The target is a DUF3303 domain-containing protein from Alphaproteobacteria.

Target sequence: MRMMMRFSIPVERGNEAFEDGTLGQVIQTVITETKAEAAYFMLEGGERTGYIFFDLEDVALLPKWNEIMFAALDAAIDVVPALTFDDLKRGLSS

Starting nanobody (VHH), numbered sequentially along the chain: QVQLVESGGGLVQVGGSLRLSCVVSGSVSRFGIMGWYRQAPGKRREMVADIIGDFPPKYAGSVKGRFTISRDNAKKTSYLQMNNVKPEDTGVYYCRLVDRRTYWGQGTQVTVSS

The two are predicted to dock like this:
Amino acid sequence: MRMMMRFSIPVERGNEAFEDGTLGQVIQTVITETKAEAAYFMLEGGERTGYIFFDLEDVALLPKWNEIMFAALDAAIDVVPALTFDDLKRGLSS
Amino acid sequence: QVQLVESGGGLVQVGGSLRLSCVVSGSVSRFGIMGWYRQAPGKRREMVADIIGDFPPKYAGSVKGRFTISRDNAKKTSYLQMNNVKPEDTGVYYCRLVDRRTYWGQGTQVTVSS
């Protein structure tokens, strides 16, 4: 199932993690392990924010990725299903 | 109050083996990062190996195939098995933990002699 994971990182923790390389290390690992089809990075509410789109094969994988981001980056995380326009058309088609 | 204590450093001959240990005192999440860095004289500290949660370990290219990192969460310990050591592996080896913050050990000296 295609999912979107949104994460935001507190400014202070993000600064520390950027300086010691943890920020790049953790983000790159999560992108690799999710086999992300796309990733976008921006600022929301003044915080470093990322959006990762991936195919979730096993829901039990979510805690593994989320707990790493909690522990390493003190991140706030949302995970929801994501639809392409084609998915939306299929769902509205009868 | 998290403290990291390295042990197992010392003198080792080229081609030999050495096992470093890092024990964490205090509370630590099994999902944190445990790793090893090293610093040779006159050089900056560089990553050697990291374990992030349950994911496969990552290694610096210069040590891949020769060094193995592992962790024992019950003992709050990470290990660095150094095999087939080379002169360029000489340096101070630092244990690293990331669990909400980044913590460093004081370092243990590894000296590779011919």

Every structure and outcome here comes from a computational prediction of the interface, and none has been measured in a laboratory.

The first variant changes the binder's Ile52 to Ser in CDR2 and is expected to reduce affinity. Isoleucine rests against the target's Gln25, Thr29 and Ile68, whereas the serine variant cannot be placed reliably. A small polar side chain probably leaves too much of this patch uncovered, and the starting design is kept.

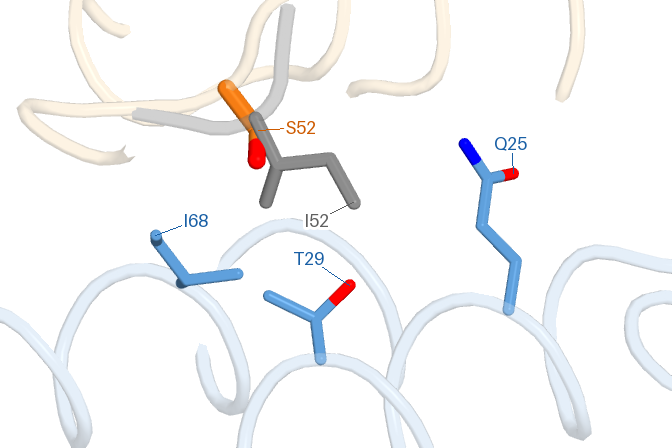
Ile52 to Ser, with the old side chain in gray, the new one in orange and target residues Gln25, Thr29 and Ile68 in blue. These views use one predicted model apiece and draw its polar contacts as dashes; the description keeps to bonds found in a majority of the models.

Also in CDR2, Asp50 to Gln leaves expected affinity about the same. Aspartate's hydrogen bond to the target's Gln25 gives way to a glancing contact, but the binder's framework residue Tyr37 gains a bond to Gln25, perhaps compensating. The substitution is not retained.

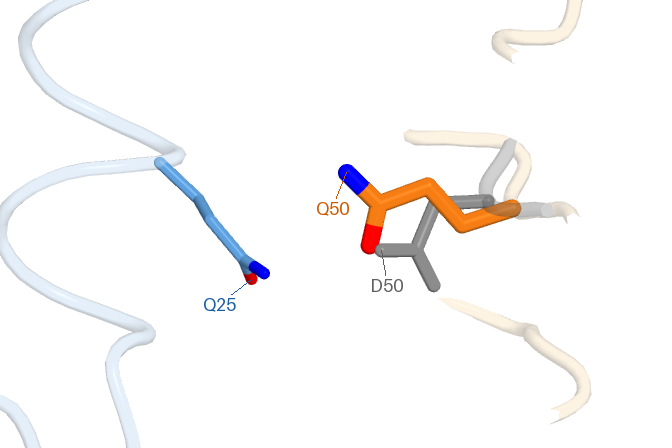
Asp50 to Gln, beside target Gln25.

Changing Asp50 to Phe is expected to enhance affinity. The ring lies against the target's Gln25 in place of the old hydrogen bond. Binder Tyr37 again bonds to Gln25, and binder Phe31 reaches target Lys64. Shedding a charge while adding these contacts may account for the gain, and this becomes the best design so far.

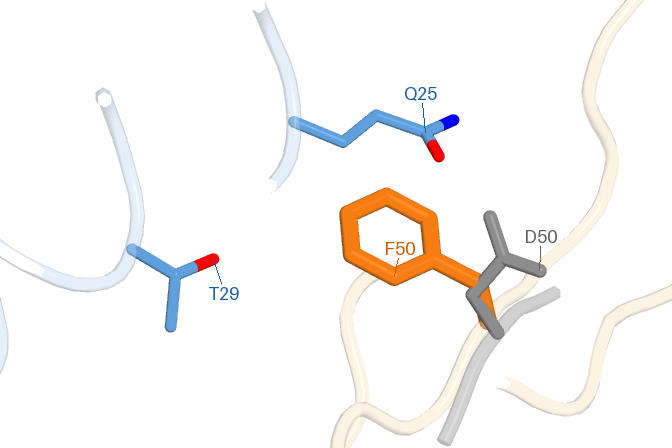
Asp50 to Phe, with target Gln25 and Thr29.

In CDR1, Ser29 to Arg lowers predicted affinity and is discarded. Serine has no stable contact, and arginine only grazes the target's Glu67, Phe70 and Ala71. Meanwhile, a salt bridge between binder Asp54 and target Lys64 disappears, a loss that plausibly outweighs such light contacts.

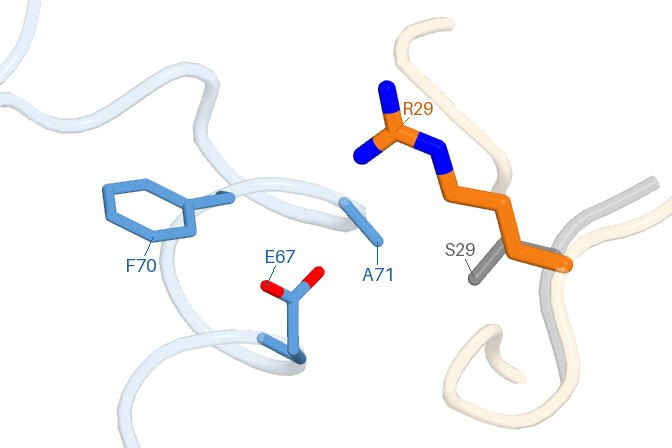
Ser29 to Arg, with target Glu67, Phe70 and Ala71.

Little change in affinity is expected from Asp99 to Trp in CDR3. The indole settles against the target's Ala71, which aspartate hardly reaches, but binder Thr102 loses its packing against target Asp20. The two effects may cancel, and Asp99 stays.

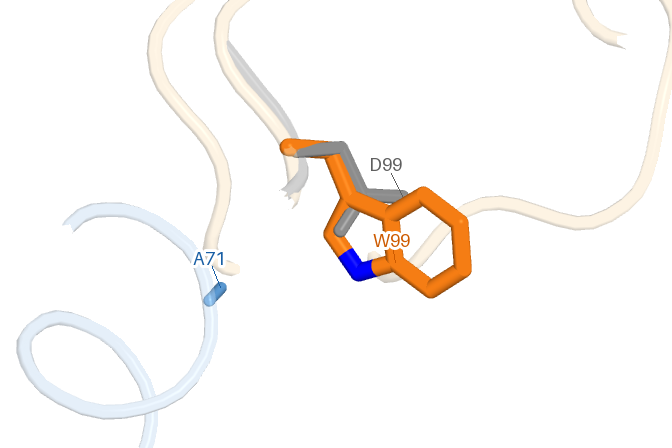
Asp99 to Trp, beside target Ala71.

The neighboring substitution, Arg100 to Thr, is expected to reduce affinity. Backbone hydrogen bonds to the target's Arg13 and Ala71 survive, but arginine's bond to the backbone of target Phe70 is lost. Binder Phe31 and Asp54 also let go of target Lys64, suggesting that the cost spreads beyond CDR3. Arginine is kept.

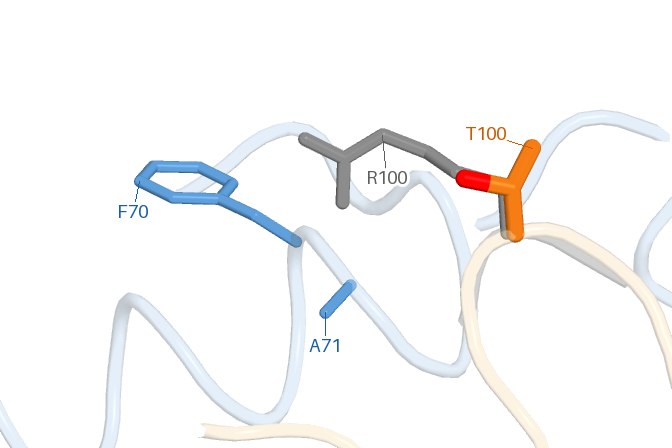
Arg100 to Thr, with target Phe70 and Ala71.

With Phe31 to Leu in CDR1, predicted affinity falls. Phenylalanine spans Lys64, Glu67 and Ile68 on a target helix, while leucine holds only Glu67. The broad ring seems better able to bridge neighboring helical turns, and it remains.

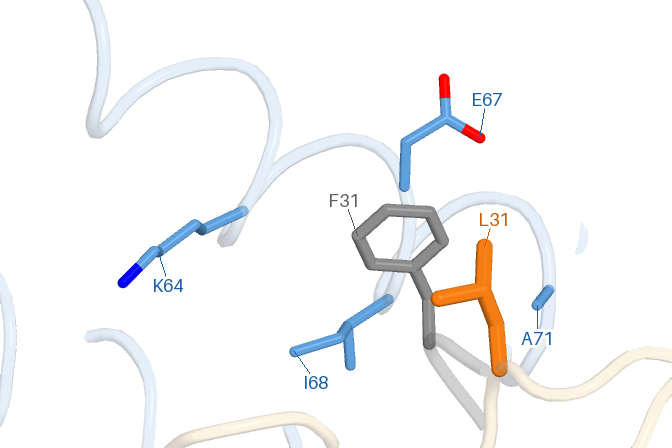
Phe31 to Leu, with target Lys64, Glu67, Ile68 and Ala71.

Thr102 to Ser in CDR3 is expected to leave affinity essentially unchanged and is not adopted. Threonine both packs against and hydrogen-bonds to the target's Asp20, whereas serine merely brushes Glu16. Among other shifts, binder Tyr37 and Arg96 each lose a hydrogen bond, while binder Ile33 settles onto target Thr22 and Ala72, which may offset the losses.

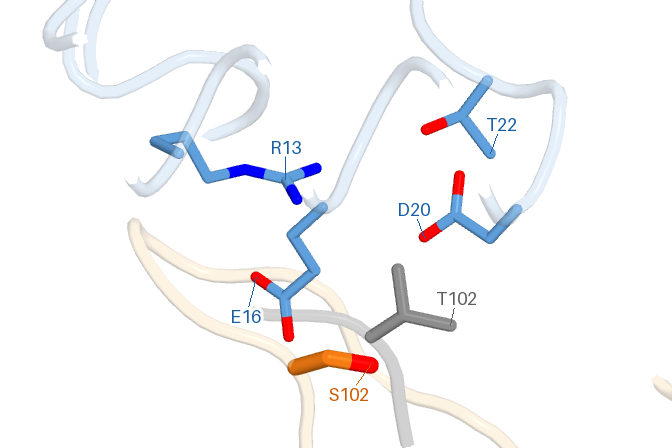
Thr102 to Ser, with target Arg13, Glu16, Asp20 and Thr22.

Changing Ile33 to His in CDR1 is expected to reduce affinity sharply. Isoleucine only lightly touches the target's Thr22, Gln25, Val26 and Ala72, yet histidine yields no dependable model of the complex. A rigid, polar ring may fit poorly in this partly hydrophobic space. Ile33 is retained.

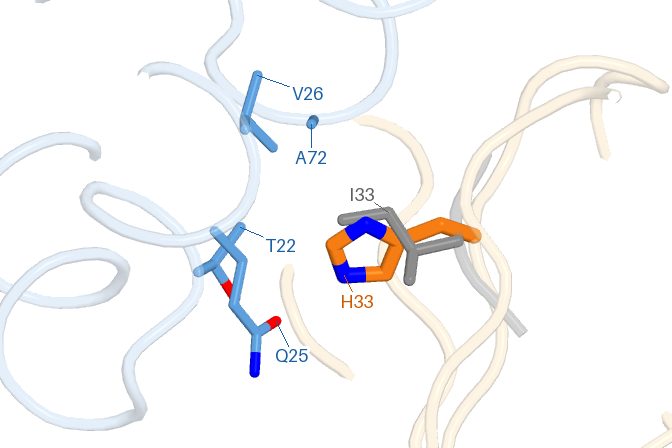
Ile33 to His, with target Thr22, Gln25, Val26 and Ala72.

Back in CDR2, Phe50 to Asn makes little difference to predicted affinity. Asparagine replaces the ring's packing with a hydrogen bond to the target's Gln25, while binder Tyr37 and Arg96 lose theirs to that residue. Binder Ile33 and Phe55 gain packing against target Ala72 and Lys64, respectively. The contacts do not clearly explain why asparagine matches phenylalanine when aspartate does not. Phe50 stays.

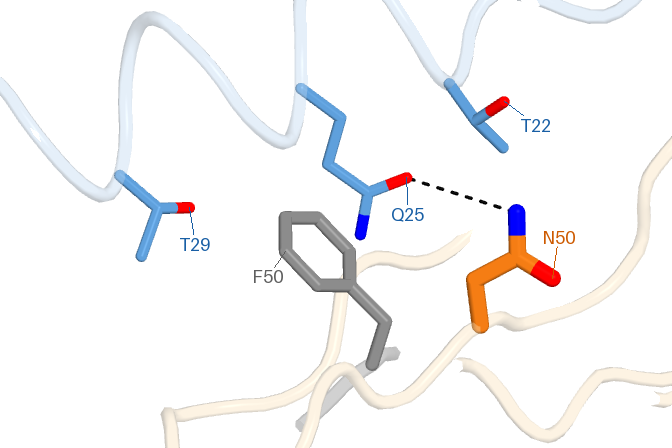
Phe50 to Asn, with target Thr22, Gln25 and Thr29.

Nearby, Ile52 to Leu is expected to enhance affinity. Both isomers lie against the target's Val26, Thr29 and Ile68, and binder Arg101 gains a salt bridge to target Glu16. Branching farther from the backbone may suit this largely nonpolar patch, although the unchanged local contacts cannot establish that. Leu52 joins Phe50 in the best design so far.

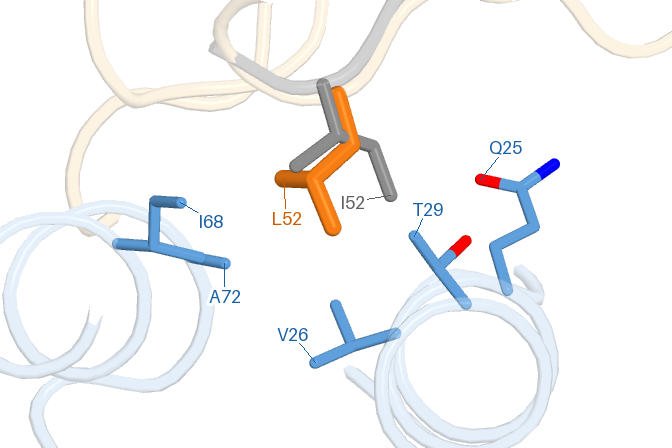
Ile52 to Leu, with target Gln25, Val26, Thr29, Ile68 and Ala72.

A large reduction in affinity is expected from Phe50 to Arg. Where phenylalanine sits against the target's Gln25, arginine leaves the binder's placement uncertain. Its length and positive charge may be hard to accommodate here, and the variant is dropped.

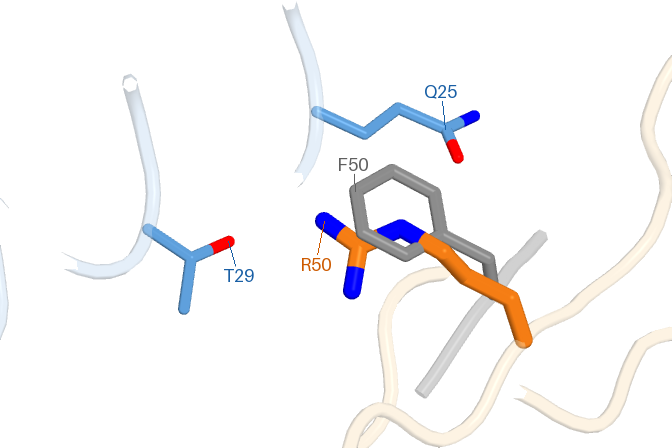
Phe50 to Arg, with target Gln25 and Thr29.

In CDR3, Asp99 to Phe greatly reduces predicted affinity and is set aside. The ring turns a faint contact with the target's Ala71 into close packing, and binder Arg30 gains a salt bridge to target Glu67. However, binder Phe31 loses its hold on target Lys64, Glu67 and Ile68. That is the likely cost, though it is unclear why tryptophan avoids it in the earlier design.

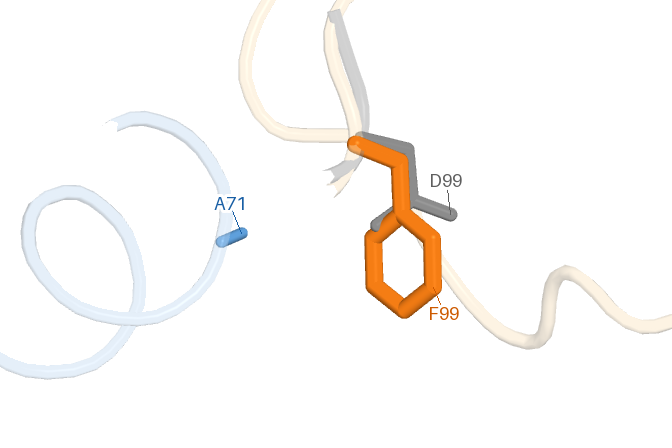
Asp99 to Phe, beside target Ala71.

The CDR2 substitution Phe55 to Leu is expected to enhance affinity and is carried into the best design so far. Leucine keeps the ring's contacts with the target's Thr29, Glu33, Trp65 and Ile68 but gives up Lys64, and binder Arg96 loses a hydrogen bond to the backbone of target Asp20. These losses do not explain the gain, but the smaller side chain may fit more comfortably between the helices.

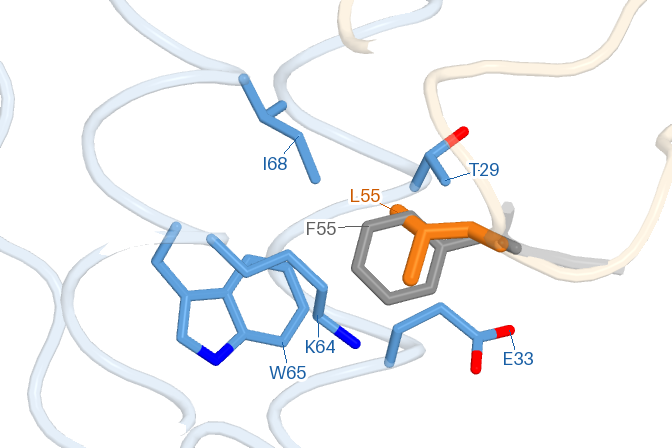
Phe55 to Leu, with target Thr29, Glu33, Lys64, Trp65 and Ile68.

Affinity is expected to drop steeply with Phe31 to Ile in CDR1. The ring covers the target's Lys64, Glu67 and Ile68, and without it no trustworthy arrangement emerges. Together with the leucine variant, this suggests that hydrophobicity alone is insufficient at position 31. Phenylalanine stays.

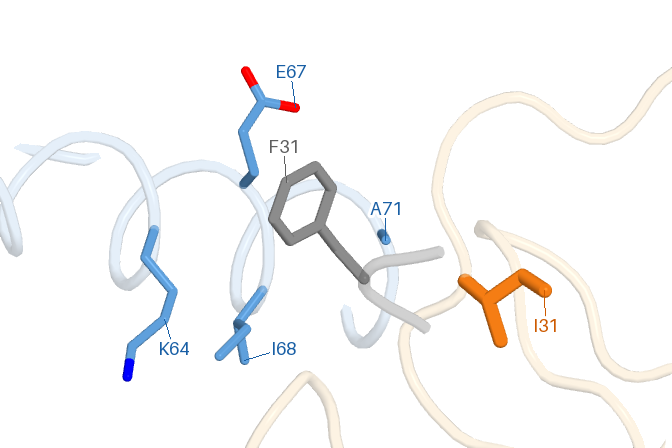
Phe31 to Ile, with the variant overlaid on the earlier design's pose beside target Lys64, Glu67, Ile68 and Ala71.

Arg100 to Ser in CDR3 is expected to reduce affinity and is not kept. Serine preserves the backbone hydrogen bonds to the target's Arg13 and Ala71 and adds a bond to Asp74, while binder Arg96 regains its bond to the backbone of target Asp20. Yet binder Phe31 loses target Lys64, as it does with threonine, so arginine may help indirectly by steadying the binder's orientation.

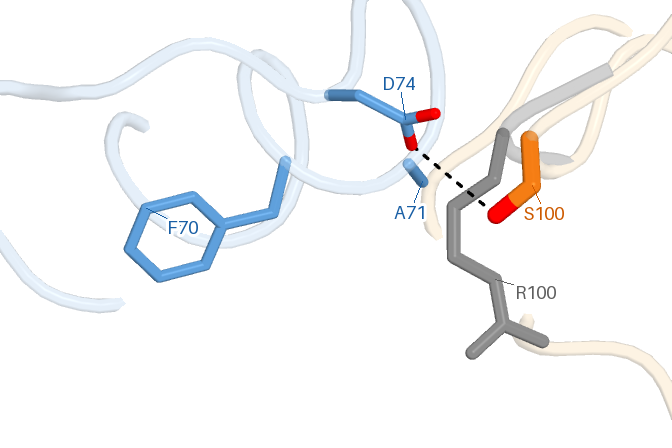
Arg100 to Ser, with target Phe70, Ala71 and Asp74.

The best design overall combines Asp50 to Phe, Ile52 to Leu and Phe55 to Leu, all in CDR2. Its interface is modelled with confidence, and its predicted affinity is far above that of the start.

Final sequence: QVQLVESGGGLVQVGGSLRLSCVVSGSVSRFGIMGWYRQAPGKRREMVAFILGDLPPKYAGSVKGRFTISRDNAKKTSYLQMNNVKPEDTGVYYCRLVDRRTYWGQGTQVTVSS

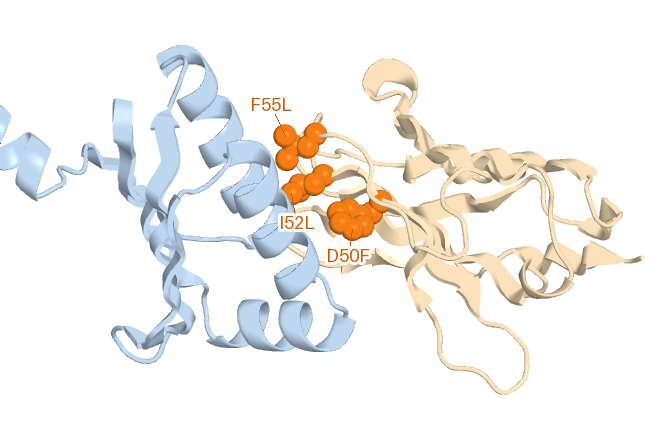
The final complex, with the target in pale blue, the binder in pale orange and side chains that differ from the start as orange spheres.

Against this target, the predictions favor a binder that covers the helices with well-fitted hydrophobic side chains: an aromatic Phe31 across target Lys64, Glu67 and Ile68, and leucines at 52 and 55 around target Thr29 and Ile68. Binder position 50, facing target Gln25, does best with uncharged Phe or Asn, and Val98 adds packing against target Thr22 and Ala72. Polar contacts complete the modelled interface. The binder's Tyr37, Arg96 and Thr102 engage the target's Asp20, Thr22 and Gln25 between them, binder Asp54 pairs with target Lys64, and the backbone of binder Arg100 bonds to target Arg13 and Ala71.

The predictions disfavor Leu or Ile at binder position 31, His at 33, Ser at 52, Arg at 29 or 50, Phe at 99, and short polar replacements for Arg100. Above all, they favor preserving Phe31's hold on the target helix over adding contacts at its expense.